Designing a minibinder against a Micromonospora sigma factor

The target is a sigma factor from Micromonospora, possibly a single domain of it. Sigma factors direct bacterial RNA polymerase to promoters. The site is a largely helical surface where hydrophobic side chains lie among arginines, and the starting binder, 63 residues long, meets it with its first and third helices. All structures and outcomes here are computed predictions, and no affinity has been measured.

Target sequence: MDEDERARLAEFVGSRTPALMRVAYLLTGDRNAAEDLFQSALARTIPKWETIRHADPEGYLRVVMYREQISWWRRLHGGSATDAAPR

Starting binder: MSDENLSPEERELEERALPVMIRLTEAAETLPTDEAIKKMEEIGEKNPDLRPLVDRFIERVRQ

Predicted complex (target, then binder):
Amino acid sequence: MDEDERARLAEFVGSRTPALMRVAYLLTGDRNAAEDLFQSALARTIPKWETIRHADPEGYLRVVMYREQISWWRRLHGGSATDAAPR
Amino acid sequence: MSDENLSPEERELEERALPVMIRLTEAAETLPTDEAIKKMEEIGEKNPDLRPLVDRFIERVRQ
């Protein structure tokens, strides 16, 4: 990723983090888990930024967060039939 | 992710859960609390296998 693309990514992140963190908190119910979820989704977005920025980067990030949270929930159900999830 | 291999049943659950998660989140973001909860209850009634997920959203919106 060149310097111009990195700057555009940083600008997008700076402007959209408040909204995306609110979504992450809604999904997880815990501030630390929300930060982990958001940072994990952001890390998955960085390698695809040059493609995604021309379409819907916030929508992409939201879907990544949803899928990661669903996967976490699935592992709880796959490991045991409990609803005592920490997040 | 530590478990990236999905059975057909697990994959089907994730495919159904994604649009439900989107709708729950939209309700929480766009509706007043009472209306959001009513919408989430309807989603839970239409998706009984995802009820534990829906109930956690309702609990979070009430707080």

Each step makes substitutions in the binder and compares the result with the running best, initially the starting design.

1. Tried Glu10 to Met, Glu29 to Val and Phe57 to Tyr; binding drops sharply, per model. The first-helix glutamates form salt bridges with target Arg74 and Arg62, respectively, which neutral replacements cannot do. Tyrosine adds a hydroxyl to a third-helix ring resting on target Leu26 and Leu27. The variant cannot be placed reliably, so these liabilities are only inferred. The starting design stays.

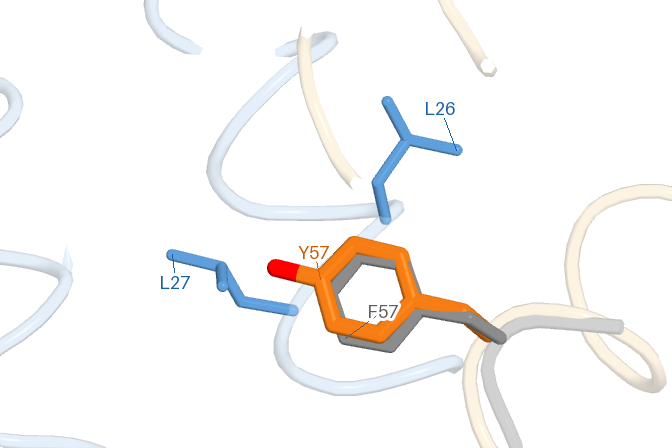
Phe57 to Tyr beside target Leu26 and Leu27, with the old side chain gray, the new one orange and target residues blue. Throughout, dashed lines are the polar contacts of just the one model drawn; a bond that most other predictions lack is treated as absent in the text.

2. From what the model says, combining Leu13 to Arg, Met21 to Ile and Leu53 to Ile likely enhances binding. Position 13, previously without a steady partner, now hydrogen-bonds to the backbone of target Gly79. Ile21 keeps target Tyr66 and Ile70, trading Leu27 and Gln69 for Trp73. Ile53 stays on that tryptophan and adds target Ala81, while binder Arg56 reaches target Asp83. Compact, branched side chains may fit well around the tryptophan, but the credit cannot be divided. This becomes the running best.

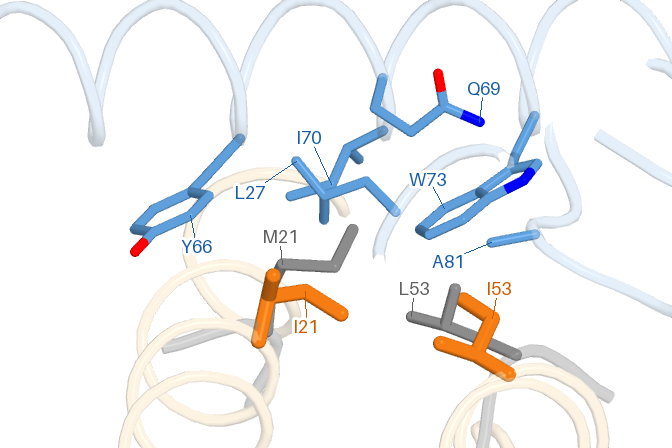
Met21 to Ile and Leu53 to Ile with target Leu27, Tyr66, Gln69, Ile70, Trp73 and Ala81.

3. Introduce Leu18 to Pro and the prediction is a steep decline in binding. The leucine sits in the first helix, against target Tyr66, Arg67 and Ile70. Proline has less reach and lacks the backbone NH a helix needs, so it probably damages both packing and shape. No dependable complex emerges, and Leu18 stays.

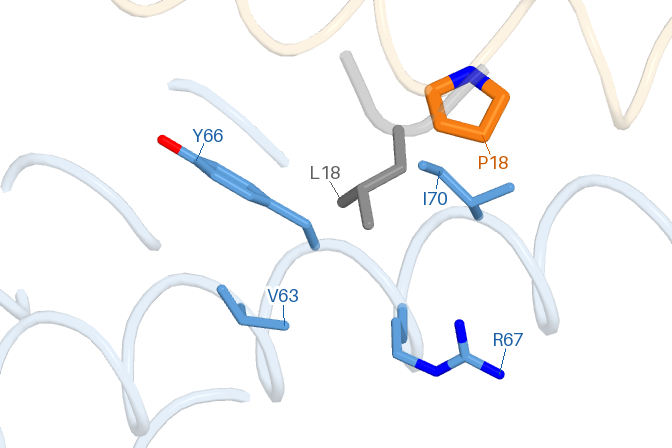
Leu18 to Pro with target Val63, Tyr66, Arg67 and Ile70.

4. Tried Ala28 to Ser; binding holds about steady, per model. Alanine lies against target Leu26, which the more polar serine only grazes. Binder Ile53 and Arg56 also lose target Ala81 and Asp83, suggesting that these contacts contribute little. The running best is unchanged.

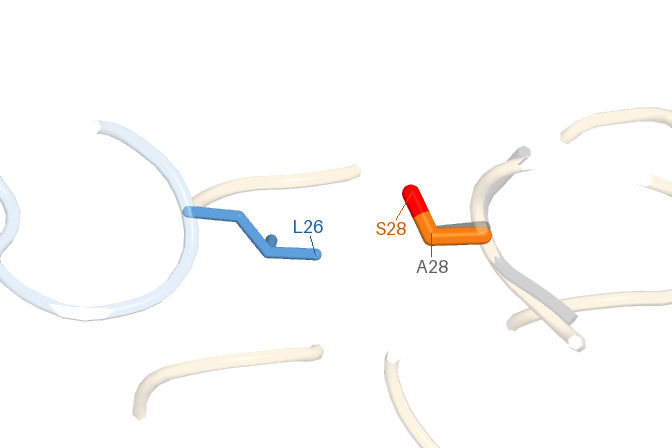
Ala28 to Ser beside target Leu26.

5. From what the model says, the set Met1 to Phe, Ala17 to Leu and Val61 to Ile likely has little effect on binding. The terminal residue moves from brushing target Arg44 to lying on Val64 and Arg67. Leu17 meets target Ile70 as alanine does, and position 61 remains marginal. Other contacts shift, including loss of the salt bridge from binder Glu14 to target Arg74, so gains and losses may cancel. The set is not kept.

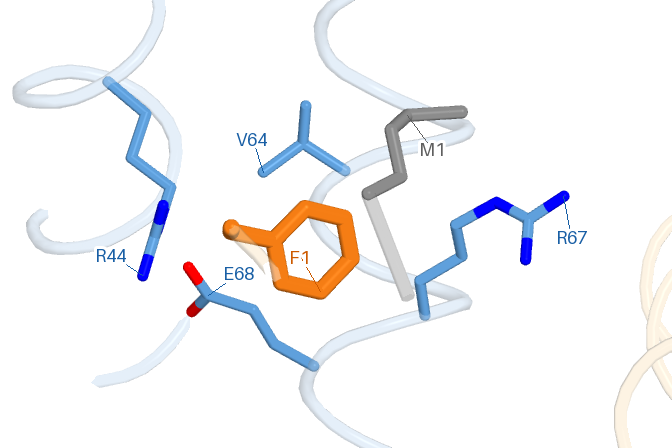
Met1 to Phe with target Arg44, Val64, Arg67 and Glu68, the old binder laid onto the new pose.

6. Introduce Leu18 to Val, Pro52 to Ala and Arg60 to Leu, and predicted binding falls a long way. The shorter Val18 keeps target Arg67 but loses Tyr66 and Ile70, and Ala52 lets go of target Thr82. Arg60, in the third helix, hydrogen-bonds to the target backbone at Leu26, Leu27, Thr28 and Pro86, which a leucine side chain cannot do. Binder Glu15 also loses its salt bridge to target Arg67. Weakened anchoring of both helices is a plausible cause, and the set is discarded.

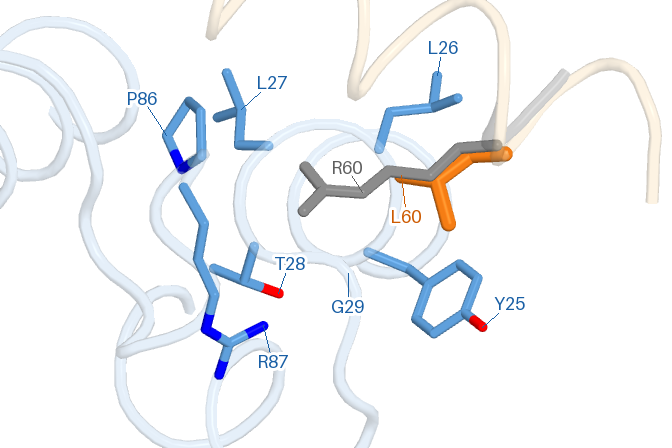
Arg60 to Leu beside target Tyr25 through Gly29, Pro86 and Arg87.

7. Tried Leu6 to Phe, Glu15 to Leu and Ile22 to Thr; binding drops, per model. Position 6, in a loop, loses a glancing contact with target Arg74, and Leu15 gives up the salt bridge to target Arg67. Thr22 still meets target Tyr66, but offers the ring less hydrocarbon. Either the lost charge or the thinner packing could be responsible. The running best stands.

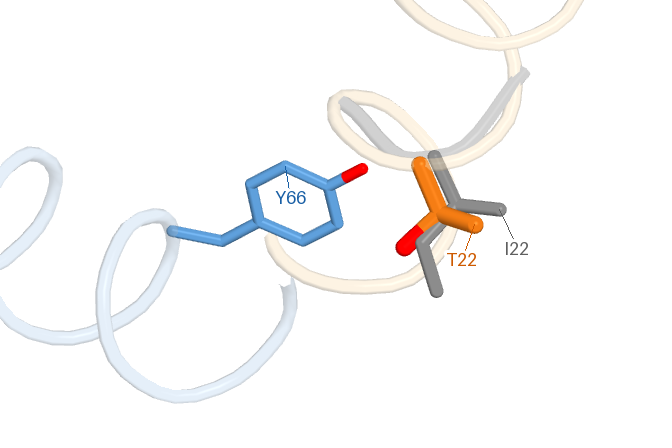
Ile22 to Thr beside target Tyr66.

8. From what the model says, combining Met1 to Trp, Arg13 to Asn, Glu29 to Trp and Pro52 to His likely diminishes binding severely. The substitutions remove the acid paired with target Arg62, shorten the side chain reaching Gly79, and put aromatic rings near Arg44 and Thr82. With no trustworthy pose, the cause stays open, though step 1 also replaces Glu29. None is kept.

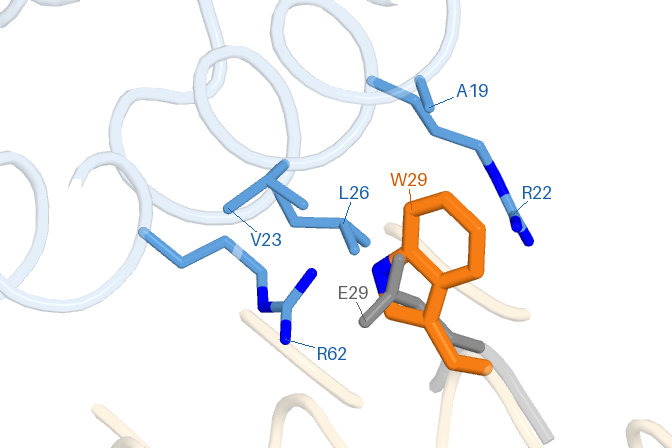
Glu29 to Trp with target Ala19, Arg22, Val23, Leu26 and Arg62.

9. Introduce Ser2 to Ala, Glu10 to Lys, Glu14 to Ser and Val61 to Gln, and what you get is a large predicted decline in binding. Ser2 and Val61 only skim the target, whereas both glutamates pair with target Arg74. Neutralizing one and reversing the other plausibly turns attraction into repulsion, although no reliable pose is available to show it. The running best stays.

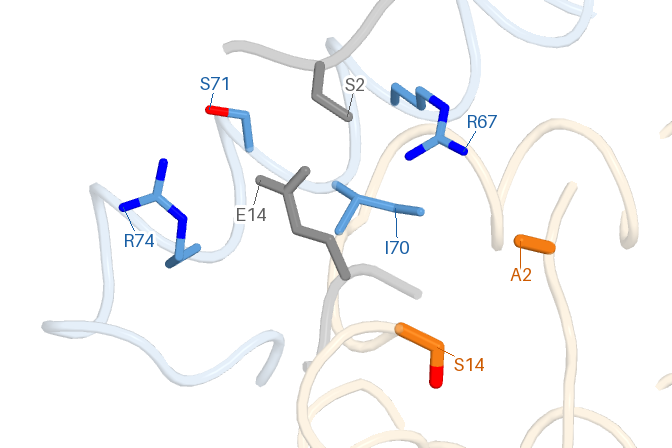
Glu14 to Ser and Ser2 to Ala with target Arg67, Ile70, Ser71 and Arg74, the variant laid onto the earlier design's pose.

10. Tried Glu14 to Asp; binding rises, per model. Aspartate keeps both the packing against target Ile70 and the salt bridge to Arg74. The shorter side chain may hold its charge in place with less flexibility, but the contacts themselves do not explain the gain. Asp14 enters the running best.

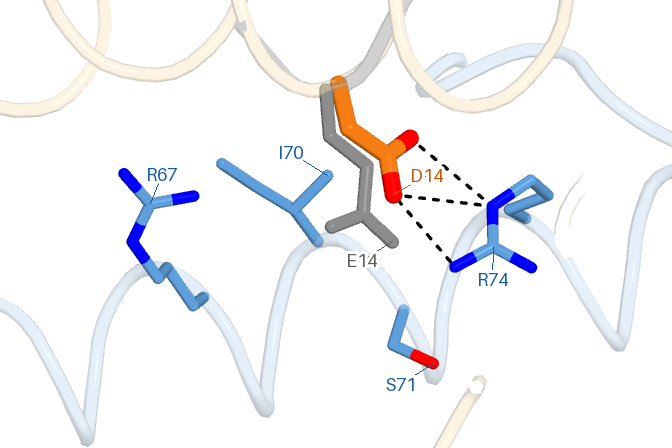
Glu14 to Asp with target Arg67, Ile70, Ser71 and Arg74.

11. From what the model says, the set Arg23 to Gln, Thr25 to Val, Leu50 to Phe and Arg56 to Leu likely enhances binding. Positions 23 and 50 have no steady target partner before or after. Val25 keeps target Val23 and Tyr66, with a methyl replacing threonine's hydroxyl. Leu56 rests on target Ala84, giving up the arginine's backbone hydrogen bonds to Ala85 and Pro86. A better hydrophobic match and less positive charge near an arginine-rich target may both help, though neither is isolated. All four are carried forward.

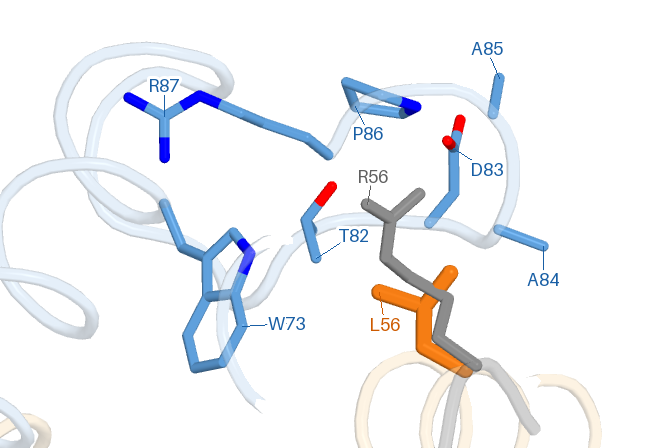
Arg56 to Leu with target Trp73 and Thr82 through Arg87.

12. Introduce Pro52 to Lys and the model gives no real shift in binding. Proline, in the third helix, leans on target Thr82 and Asp83, while lysine finds no lasting partner. The salt bridge from binder Asp3 to target Arg74 also disappears. These contacts seem dispensable, and the running best keeps Pro52.

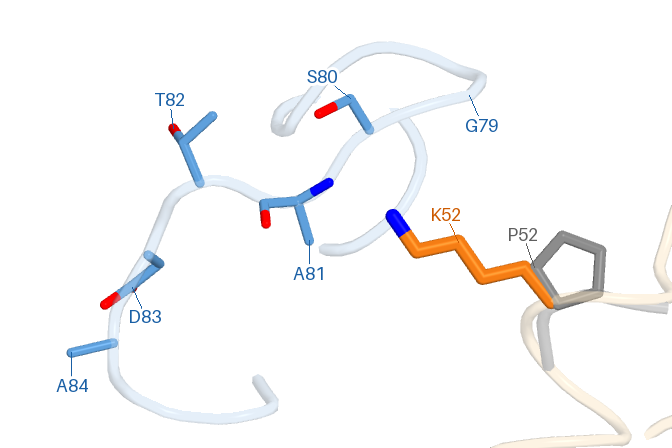
Pro52 to Lys beside target Gly79 through Ala84.

13. Tried Met1 to Val, Ile22 to Ala, Phe50 to Leu and Arg60 to Asn; binding drops, per model. Val1 keeps target Arg75 but loses Glu68, Ala22 offers target Tyr66 only a methyl, and position 50 remains without a partner. Asn60 still hydrogen-bonds to the backbone of target Leu26, but no longer reaches Leu27, Thr28 or Gly29. Shorter side chains at 22 and 60 are plausible causes. The set is dropped.

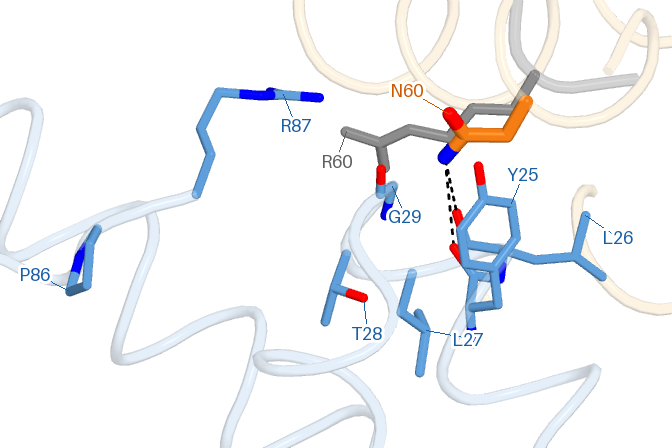
Arg60 to Asn beside target Tyr25 through Gly29, Pro86 and Arg87.

14. From what the model says, Asp3 to Asn likely leaves binding about the same. The neutral amide loses the salt bridge to target Arg74 and finds no replacement. As in step 12, this pairing from the terminal loop seems optional, perhaps because binder Asp14 already serves that arginine. Asp3 stays.

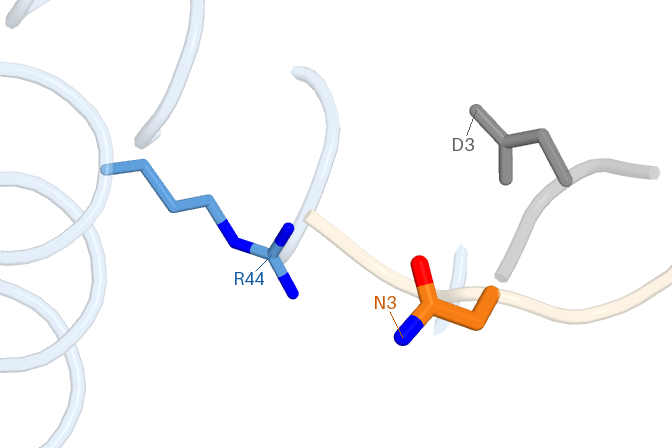
Asp3 to Asn with target Arg44, the old binder laid onto the new pose.

15. Introduce Met1 to Val, Glu4 to Pro, Ile21 to Met and Ile22 to Ala, and the computed result is a decline in binding. Val1 leaves target Glu68 and Arg75 and just brushes Arg44, while position 4 has no steady contact either way. Met21 adds target Leu27 to Tyr66, Ile70 and Trp73, but Ala22 again presents less surface to Tyr66. Reduced packing there would fit steps 7 and 13 too, though other substitutions always accompany it. The running best is retained.

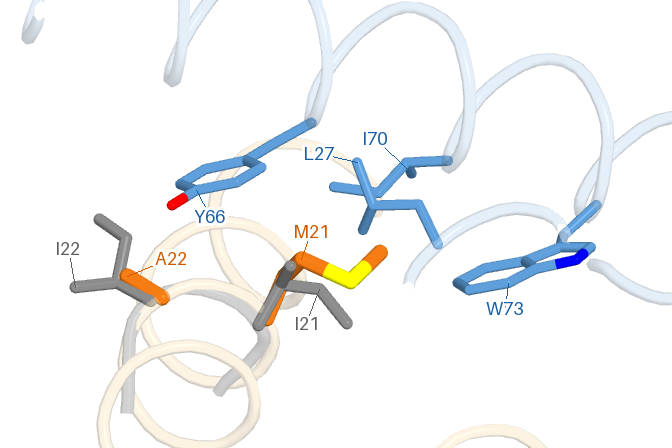
Ile21 to Met and Ile22 to Ala with target Leu27, Tyr66, Ile70 and Trp73.

16. Tried Asp3 to Tyr, Asp14 to Trp, Ile53 to Phe and Arg60 to Met; binding drops heavily, per model. The substitutions remove the acids paired with target Arg74, add bulk beside Trp73, and take away the hydrogen bonds to the target backbone at Leu26 through Thr28. The model finds no convincing placement, so blame cannot be assigned. None is kept.

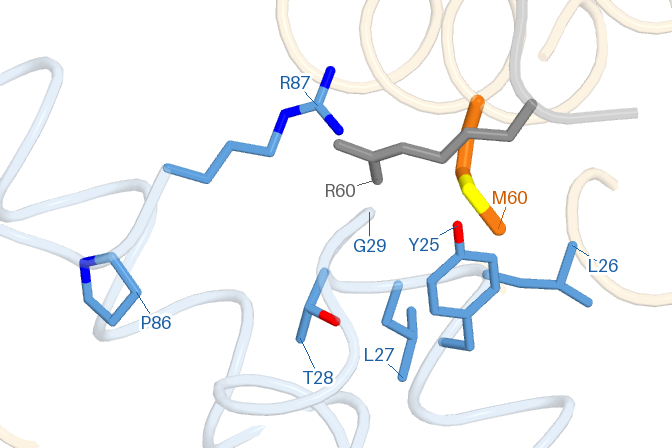
Arg60 to Met beside target Tyr25 through Gly29, Pro86 and Arg87.

The overall best is the design from step 11, which also carries the substitutions of steps 2 and 10. It is predicted to bind far better than the start, with a confidently modelled interface.

Final binder: MSDENLSPEERERDERALPVIIQLVEAAETLPTDEAIKKMEEIGEKNPDFRPIVDLFIERVRQ

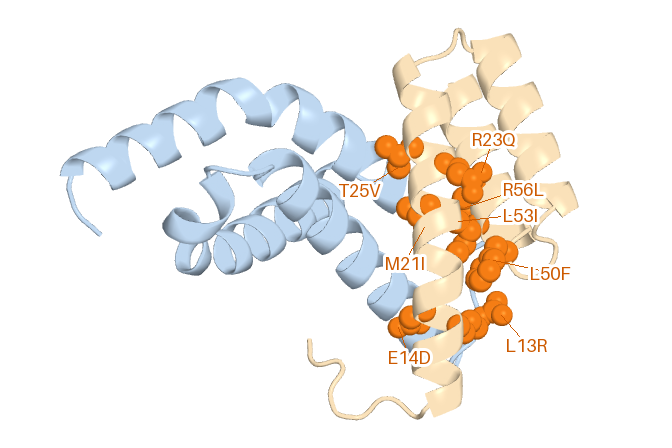
The final complex, with the target pale blue, the binder pale orange and side chains that differ from the start as orange spheres.

The predictions favor a hydrophobic core on the binder's first helix: Leu18, Ile21, Ile22 and Val25 around target Tyr66, with Leu18 and Ile21 also covering Ile70. On the third helix, they favor Ile53 against target Trp73, Phe57 against Leu26, and a long hydrogen-bond donor, Arg60, reaching the backbone of Leu26 through Thr28.

Around this core they favor acids facing the target's arginines: binder positions 10 and 14 near Arg74, with Asp preferred to Glu at 14, Glu15 at Arg67 and Glu29 at Arg62. Binder positions 3 and 52 look tolerant, and position 28 accepts Ser.

The predictions argue against proline at binder position 18. On the weaker evidence of grouped substitutions, they also disfavor smaller side chains at 18 or 22, replacing Arg60, and removing or reversing the first helix's target-facing negative charges.